# Design review: a minibinder against a DUF3010 domain-containing protein

The surface covered by the binder had two main parts. One was a set of loops bearing a methionine and a phenylalanine, and the other was a helical face with a proline and several lysines. The target was a DUF3010 domain-containing protein from Gammaproteobacteria, and the binder was a helical miniprotein of 91 residues.

Target sequence: MKICGVNLTEYDANICLLDSENRRFTIPDCRVRKLTLPKDHSREDLQKFQFTFAKLMEDYKVTKVAISERMRNGKFAGSAISFKLESAIQLIADMNIEVVVLSPAQIKSALKESSMPISFRDTELKKFQESALTVAYAAHIIK

Starting binder sequence: PDKELDDKLDAMFVKLGEIQDDEFLIKIMEFALENVEKLGKSSDATFRFSEILADHSEAREIVDEMKDAKTLEEYKKALERLYEFVKKAVQ

Co-folded model of the target and the binder:
């Protein structure tokens, strides 16, 4: 089962695929490490983002997307743009793709239940993908 | 790392997710600094700061220094810089 983890930072949807088979976790090669919305994005740019994301999930046979929750209040709340990206992902029309948003508490609880068998430092992932890997793992543990 | 202090730090991060208060984030950072010798280089705390501060490029650079720190002194200096950045932003 392949899950796509997503961490949203301003105009970027940072992603990491994580495959689990027989309790073995592997990071599949993915042609994309992030999808970026243009700063002066149009309606068409948002539609293209959503389509591209959905196509990526289809091409890699991903059936679940897990987005790490951001704060909504305070100076360090997620940006308005990043919540537009979250909504675009949540609104993907393909009913074969489940989209969940995981809270910090849910992620922490999953990691306490089962520690990650993959050390991020041993991967070929970029630093901006670490949160995406972590939320993908948490989504595999949460039932 | 000191288990009681680590558990308290984790509980503070959970509470931050619920109340989303800037002053409470500052309290978390003060607690982490105050106890850095007993907590050591906490990868869990560093990861949580990275998630909280993801939209701030200056903060991300400092968190990357914390992730890459080879000594506790390097880690502490980066955490102090992160704390000062957060205090200034909240003012």

All structures and outcomes described here came from computation rather than experiment. Each step applied one or more mutations to the current lead, the best binder up to that point, and was compared with it. Target residues are identified as such, and all others belong to the binder.

## 1. Asp22 to Phe

Asp22, in helix 2, lay against the target's Gly74 and Lys75 and hydrogen-bonded to that lysine's backbone. With Phe in its place, the design ranked far worse.

The complex could not be modelled reliably, so there were no new contacts to read. A large ring unable to make the backbone hydrogen bond was probably a poor fit so close to the loop.

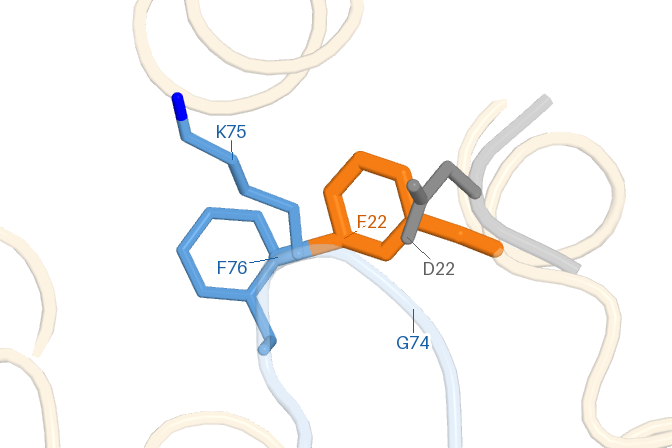
Asp22 to Phe, with the old side chain in gray, the new one in orange, and the target's Gly74, Lys75 and Phe76 in blue. These views use one predicted model apiece and draw its polar contacts as dashes; the text counts only contacts that most of the models share.

## 2. Asp10 to Ala

This mutation shortened Asp10 of helix 1, which rested on the target's Lys108 and formed a salt bridge with it. The ranking was about the same, and the starting design remained the current lead.

Ala10 only grazed the lysine. Elsewhere, Ile52 met the target's Met71 and Asp55 left the target's Thr9. The salt bridge seemed to contribute little, as is common when water competes for both charges.

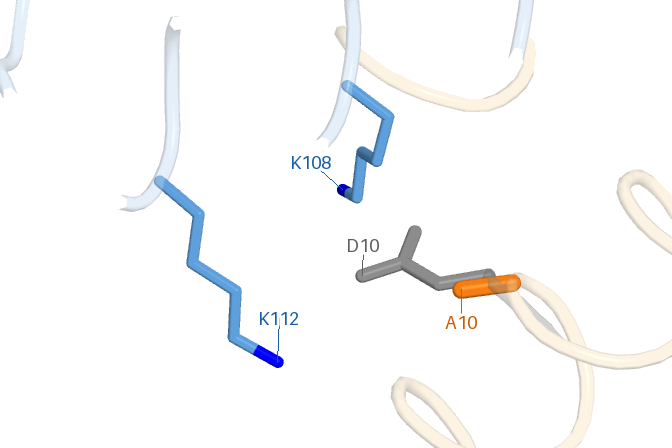
Asp10 to Ala, shown with the target's Lys108 and Lys112.

## 3. Val86 to Ile

Val86, in helix 5, was one of several side chains around the target's Phe76. Lengthening it by one carbon to Ile left the ranking essentially unchanged, and the mutation was not kept.

Ile86 held the same contact. Glu51 gained a hydrogen bond to the target's Ser68, Ile52 reached the target's Met71, and Phe47 shifted from the target's Ser131 to its Ile107. There was apparently room for a slightly larger aliphatic residue, but no net reward.

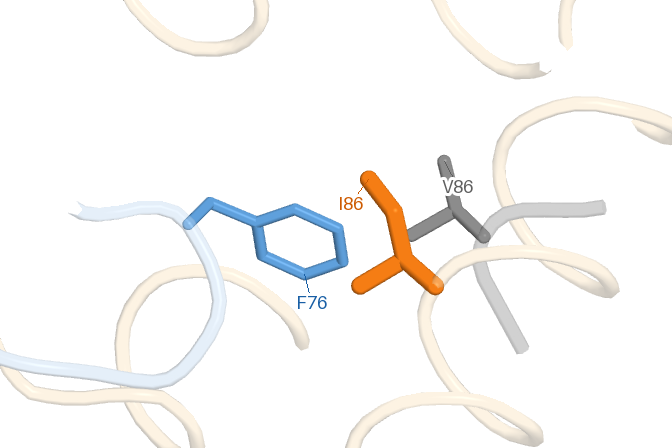
Val86 to Ile beside the target's Phe76.

## 4. Asp22 to Trp, Phe47 to Leu and Arg48 to Phe

Asp22, the backbone partner of the target's Lys75, was mutated along with two residues of helix 3. Phe47 had covered the target's Ser131 and Thr134, and Arg48 had leaned on the target's Pro104. The combination ranked far worse.

Trp22 spread over the target's Met71, Gly74 and Phe76 and bonded to the backbone of its Asn73, while Gln20 lost a hydrogen bond to that asparagine. Leu47 made only faint contact, whereas Phe48 lay against the target's Pro104, Ala105 and Lys108. Given step 1, the ring at position 22 was a likely cause, though the three effects could not be separated.

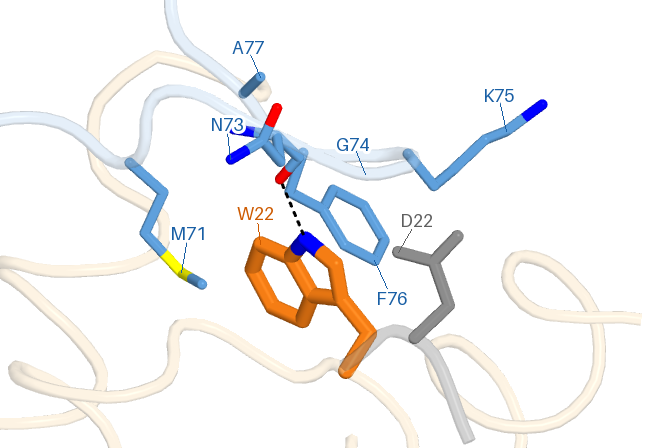
Asp22 to Trp among the target's Met71, Asn73, Gly74, Lys75 and Phe76.

## 5. Gln20 to His

Gln20, in the loop before helix 2, touched the target's Met71 and hydrogen-bonded to the target's Arg72 backbone and to both the backbone and side chain of its Asn73. The His variant ranked worse.

His20 contacted all three residues but hydrogen-bonded only to the arginine. Leu25 also left the target's Phe76, and Asp68 lost its salt bridge to the target's Lys127. The flexible amide of glutamine probably matched this loop's donors and acceptors better than a rigid ring did.

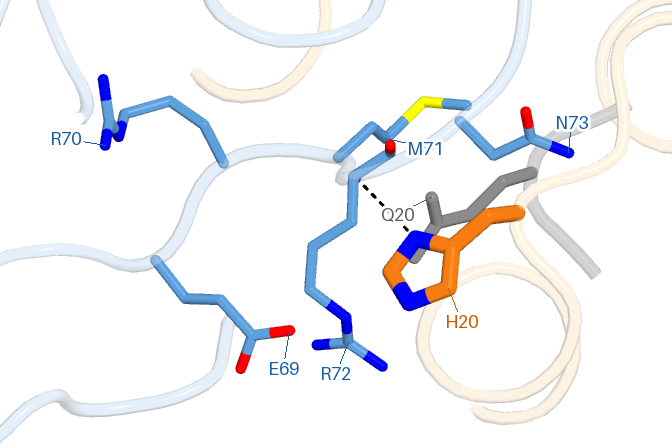
Gln20 to His with the target's loop from Glu69 to Asn73.

## 6. Val86 to Tyr

Val86, in contact with the target's Phe76, was exchanged here for an aromatic residue. The result ranked far worse than the current lead.

Tyr86 still touched the phenylalanine, but Leu25 no longer did, and the other shifts matched those of step 3. Since Ile had been tolerated, the likely problem was that tyrosine's bulk or hydroxyl disturbed the hydrophobic cluster around the target's ring.

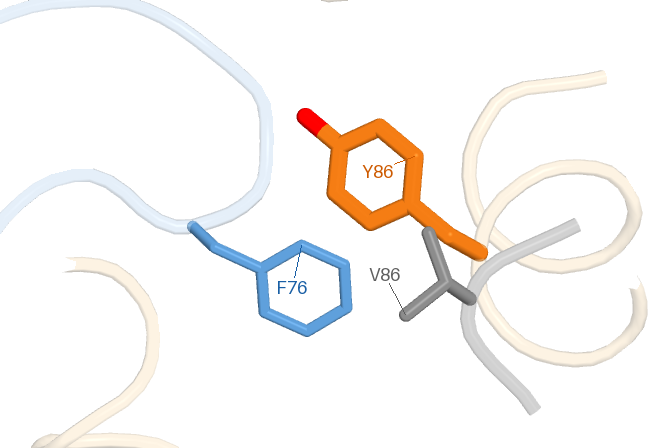
Val86 to Tyr next to the target's Phe76.

## 7. Ala89 to Glu

Ala89, about a turn further along helix 5, also touched the target's Phe76. Mutating it to Glu gave a design that ranked better and became the current lead.

Glu89 kept that contact and extended to the target's Lys75, while Val90 joined the group around the phenylalanine. Asp55 lost its contact with the target's Thr9. The longer side chain presumably covered more of the loop, and its charge may have suited the lysine, although no salt bridge appeared.

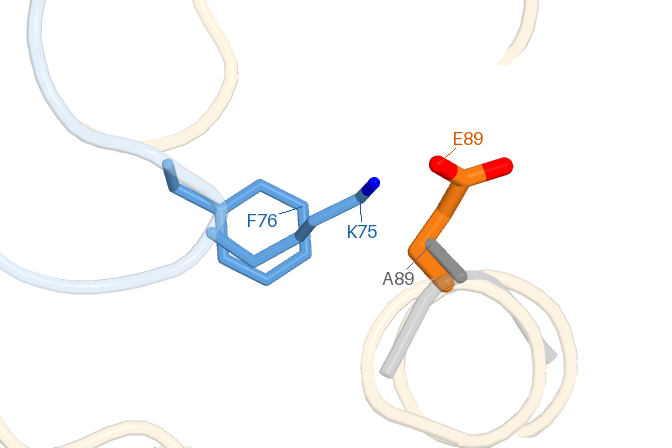
Ala89 to Glu with the target's Lys75 and Phe76.

## 8. Leu25 to Gly, Asp44 to Glu and Phe47 to Ala

In the current lead, now carrying Glu89, Leu25 of helix 2 rested on the target's Phe76. In helix 3, Asp44 paired with the target's Lys108, and Phe47 lay across the target's Glu130, Ser131 and Thr134. With all three mutated, the design ranked far worse.

None of the replacements held a lasting contact with the target, and Val90 came away from the target's Phe76. Removing hydrophobic bulk from both parts of the site was a plausible cause, and glycine may also have loosened helix 2. No single mutation could be blamed.

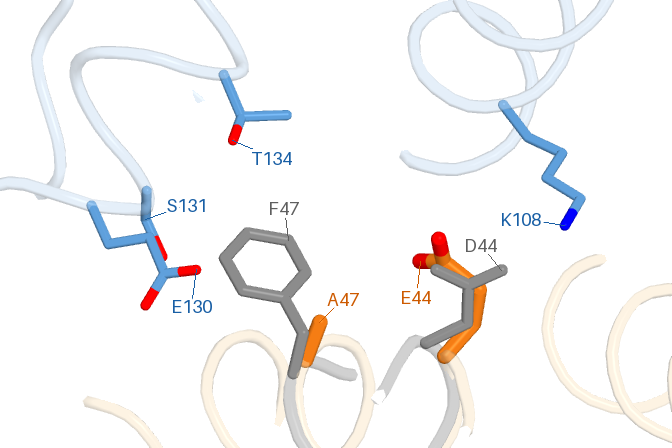
Phe47 to Ala and Asp44 to Glu, with the target's Lys108, Glu130, Ser131 and Thr134.

## 9. Lys41 to Pro, Phe49 to Ala and Asp55 to Asn

Neither Lys41, in a loop, nor Phe49, in helix 3, consistently touched the target. Asp55, in the loop after that helix, formed a salt bridge with the target's Arg70 and bonded to the backbone of the target's Glu10, despite their like charges. Together the mutations ranked worse.

Asn55 kept the backbone bond and touched the target's Thr9, but the salt bridge was gone. Pro41 and Ala49 stayed off the interface. The cost may have come from the lost charge or from effects of the other two mutations on the binder's own fold.

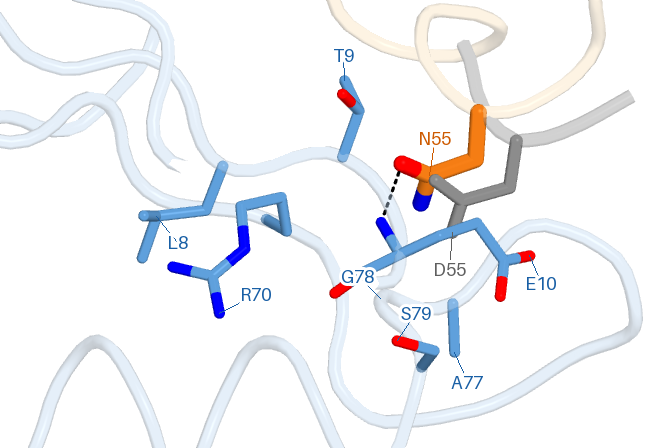
Asp55 to Asn near the target's Thr9, Glu10, Arg70 and Ser79.

## 10. Val90 to Ala

Val90, near the end of helix 5, had lain against the target's Phe76 since step 7. Trimmed to Ala, it gave a design that ranked about level with the current lead and was not adopted.

Ala90 only brushed the target's Lys75 and Phe76. However, Asp22 now touched the phenylalanine and the backbone of Gln91 bonded to the lysine. Either these contacts compensated, or the valine had added little.

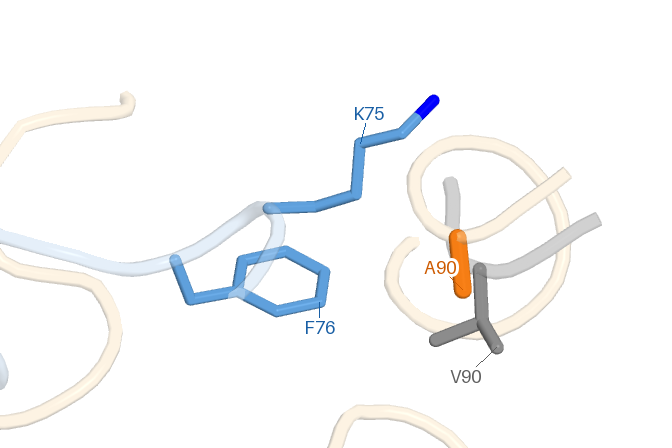
Val90 to Ala alongside the target's Lys75 and Phe76.

## 11. Leu53 to Trp

Leu53 met the target's Phe76 from helix 3. Replacing it with Trp made the design rank far worse.

Trp53 still reached the ring, but Asp55 lost its salt bridge to the target's Arg70. New contacts on the helical face, including a salt bridge from Asp7 to the target's Lys112, did not make up the difference. The indole was probably too large for this space and unsettled the neighbouring binder loop.

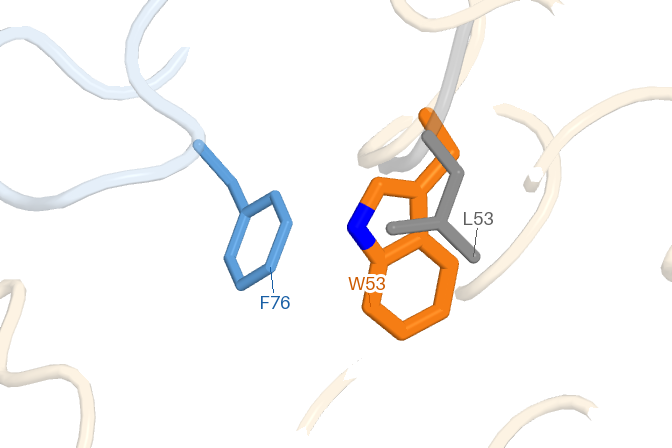
Leu53 to Trp beside the target's Phe76.

## 12. Lys67 to Leu

Lys67, in helix 4, formed a salt bridge with the target's Glu130. The uncharged Leu variant ranked much the same, so the current lead stood.

Leu67 had no stable contact with the target, while Asp10 gained a salt bridge to the target's Lys112. As in step 2, an individual ion pair on the helical face looked dispensable, though the new pair may have offset its loss.

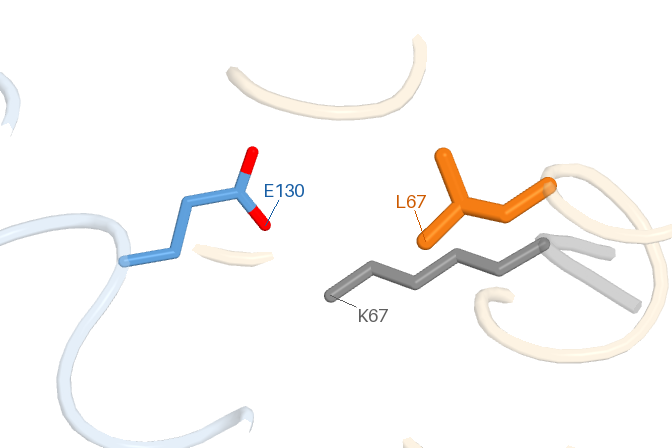
Lys67 to Leu with the target's Glu130.

## 13. Asp22 to Tyr

This step put Tyr in place of Asp22, which sat against the target's Gly74 and bonded to the backbone of its Lys75. The variant ranked far worse.

As with Phe, no dependable binding arrangement emerged. All three aromatic replacements had now accompanied large drops, two of them as single mutations. This suggested that the position needed a compact hydrogen-bond acceptor, and that a hydroxyl at the tip of a ring was no substitute.

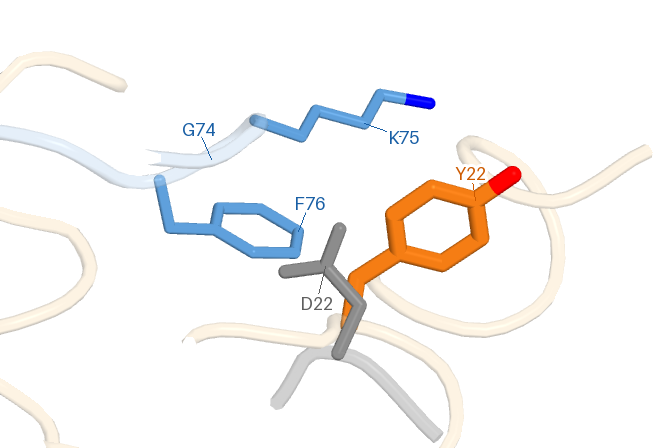
Asp22 to Tyr with the target's Gly74, Lys75 and Phe76.

## 14. Asp64 to Glu

Asp64, in helix 4, made only glancing contact with the target's Lys127. Glu preserved the charge and added one methylene group, and the design ranked worse.

The longer side chain brought its carboxylate close to the target's Glu130. Repulsion between the two acids was the likely explanation, and a new contact between Ile52 and the target's Met71 did not rescue the design.

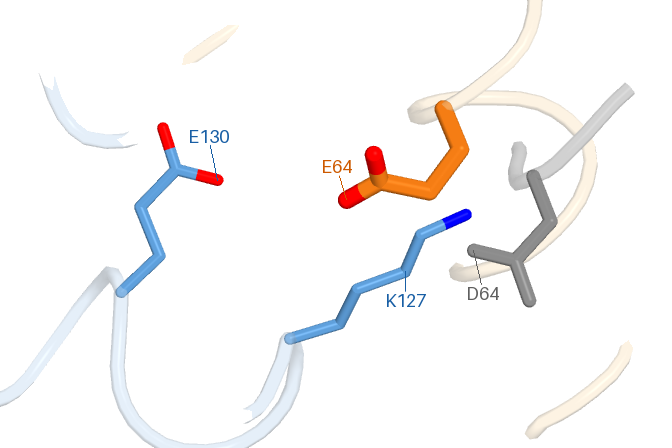
Asp64 to Glu, shown with the target's Lys127 and Glu130.

## 15. Leu53 to Arg

Leu53, a hydrophobic neighbour of the target's Phe76, was mutated to a long, positively charged residue. This design ranked worse than the current lead.

Arg53 scarcely reached the ring. Phe85 moved against it as Val90 withdrew, and Asp55 again lost its salt bridge to the target's Arg70. Taken with step 11, the result implied that position 53 suited a medium-sized nonpolar side chain.

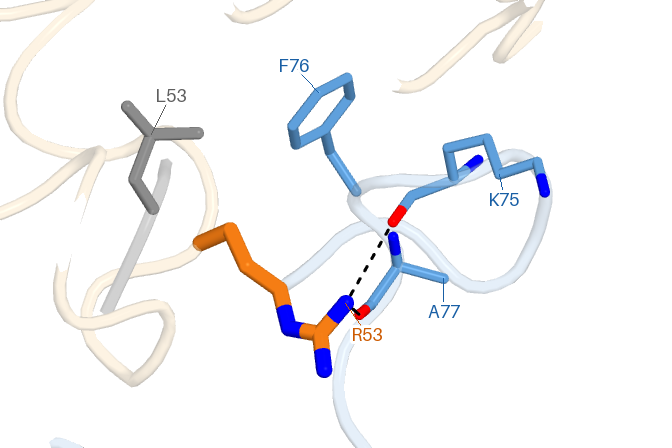
Leu53 to Arg near the target's Lys75, Phe76 and Ala77.

## 16. Asp55 to Lys, Phe85 to Trp and Glu89 to Asp

Before these mutations, Asp55 engaged the target's Glu10 and Arg70. In helix 5, Phe85 lightly touched the target's Phe76, and Glu89 lay against the target's Lys75 and Phe76. The triple mutant ranked far worse.

The binder could not be placed on the target with confidence, so contacts offered no explanation. Reversing a charge near the target's arginine may have been costly, as may reshaping two residues around its phenylalanine.

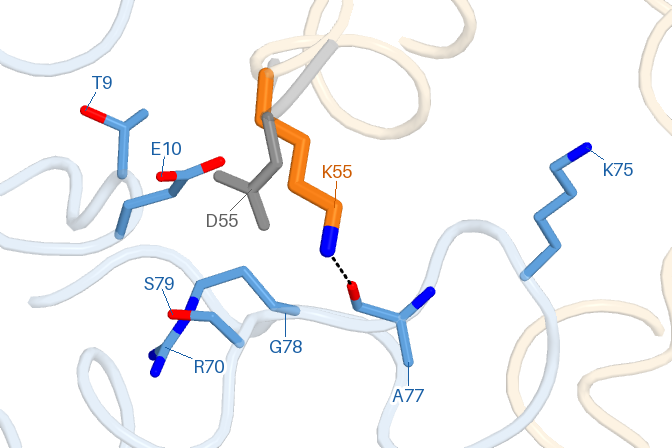
Asp55 to Lys with the target's Thr9, Glu10, Arg70 and Ser79.

## 17. Arg48 to Tyr

Arg48, in helix 3, rested on the target's Pro104. With Tyr there, the design ranked far better and became the current lead, carrying both Tyr48 and Glu89.

Tyr48 lay against the target's Pro104 and Lys108. Phe47 moved from the target's Ser131 and Thr134 onto the same proline, Asp44 pressed against the target's Lys108, and Asp10 switched its salt bridge to the target's Lys112. Aromatic rings stack well on proline and on the aliphatic part of lysine, which probably explained much of the gain. Removing a positive charge from a lysine-rich patch may have helped too. Phe48 had made similar contacts in step 4, where the accompanying mutations could have masked a benefit.

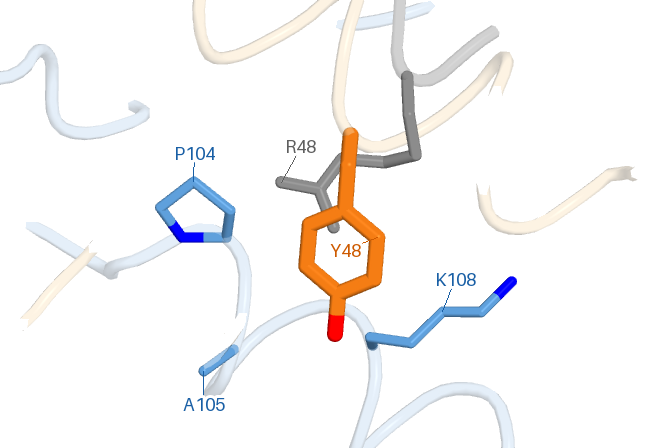
Arg48 to Tyr with the target's Pro104, Ala105 and Lys108.

## 18. Asp44 to Thr, Phe49 to Leu and Ser57 to Lys

Asp44 touched the target's Lys108 and formed a salt bridge with it, Phe49 had no regular target contact, and Ser57 of helix 4 just reached the target's Glu10. The design with all three mutations ranked better and became the current lead.

Thr44 hydrogen-bonded to the target's Lys108, Leu49 remained off the interface, and Lys57 bonded through its own backbone to the target's Glu10. Asp64 settled against the target's Lys127, while Asp55 lay near the like charge of the target's Glu10. A positive residue beside that glutamate may have helped, but none of the three mutations was tested alone.

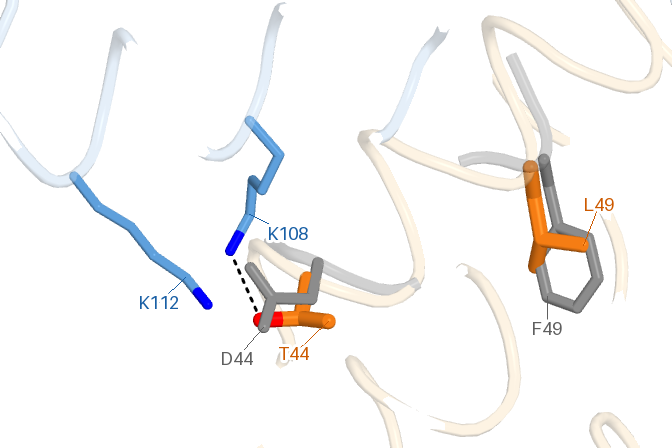
Asp44 to Thr and Phe49 to Leu, with the target's Lys108 and Lys112.

## The resulting design

The design from step 18 was the best overall and ranked far better than the start, with a confidently predicted interface. It carried Asp44 to Thr, Arg48 to Tyr, Phe49 to Leu, Ser57 to Lys and Ala89 to Glu.

Final binder sequence: PDKELDDKLDAMFVKLGEIQDDEFLIKIMEFALENVEKLGKSSTATFYLSEILADHKEAREIVDEMKDAKTLEEYKKALERLYEFVKKEVQ

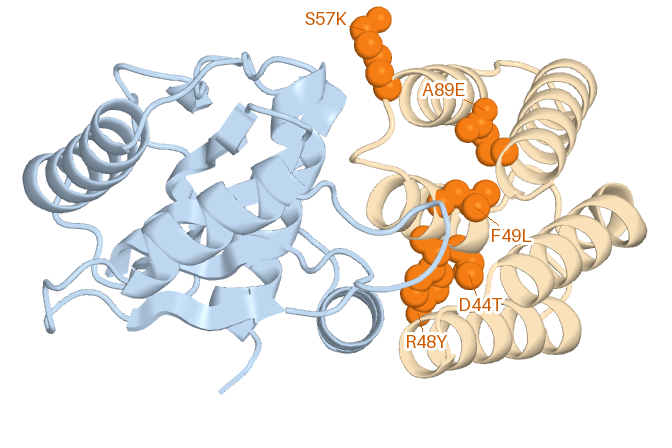
The whole final complex, with the target in pale blue, the binder in pale orange, and side chains that differ from the start as orange spheres.

## What this target wanted from a binder

The predictions favored a close-fitting, largely hydrophobic enclosure for the target's Phe76, formed by Leu25, Leu53, His56, Phe85, Val86 and Glu89. Leu suited position 53, Val or Ile suited position 86, and Glu at position 89 extended the contact to the target's Lys75.

Along the target's loops, they favored polar side chains able to bond to the backbone, namely Gln20, Asp22 and probably Asp55, which was only mutated in combination. On the helical face they favored Tyr48 over the target's Pro104 and Lys108, the single mutation with the largest gain. Phe47 beside it also appeared useful, although that evidence, like the support for Thr44, Leu49 and Lys57, came from combined mutations. The salt bridges from positions 10 and 67 and the contact from Val90 could each be given up with little change.

The changes to avoid, according to the predictions, were aromatic residues at position 22, His at 20, Trp or Arg at 53, Tyr at 86, a longer acid at 64 near the target's Glu130, and probably the removal of hydrophobic bulk at 25 and 47.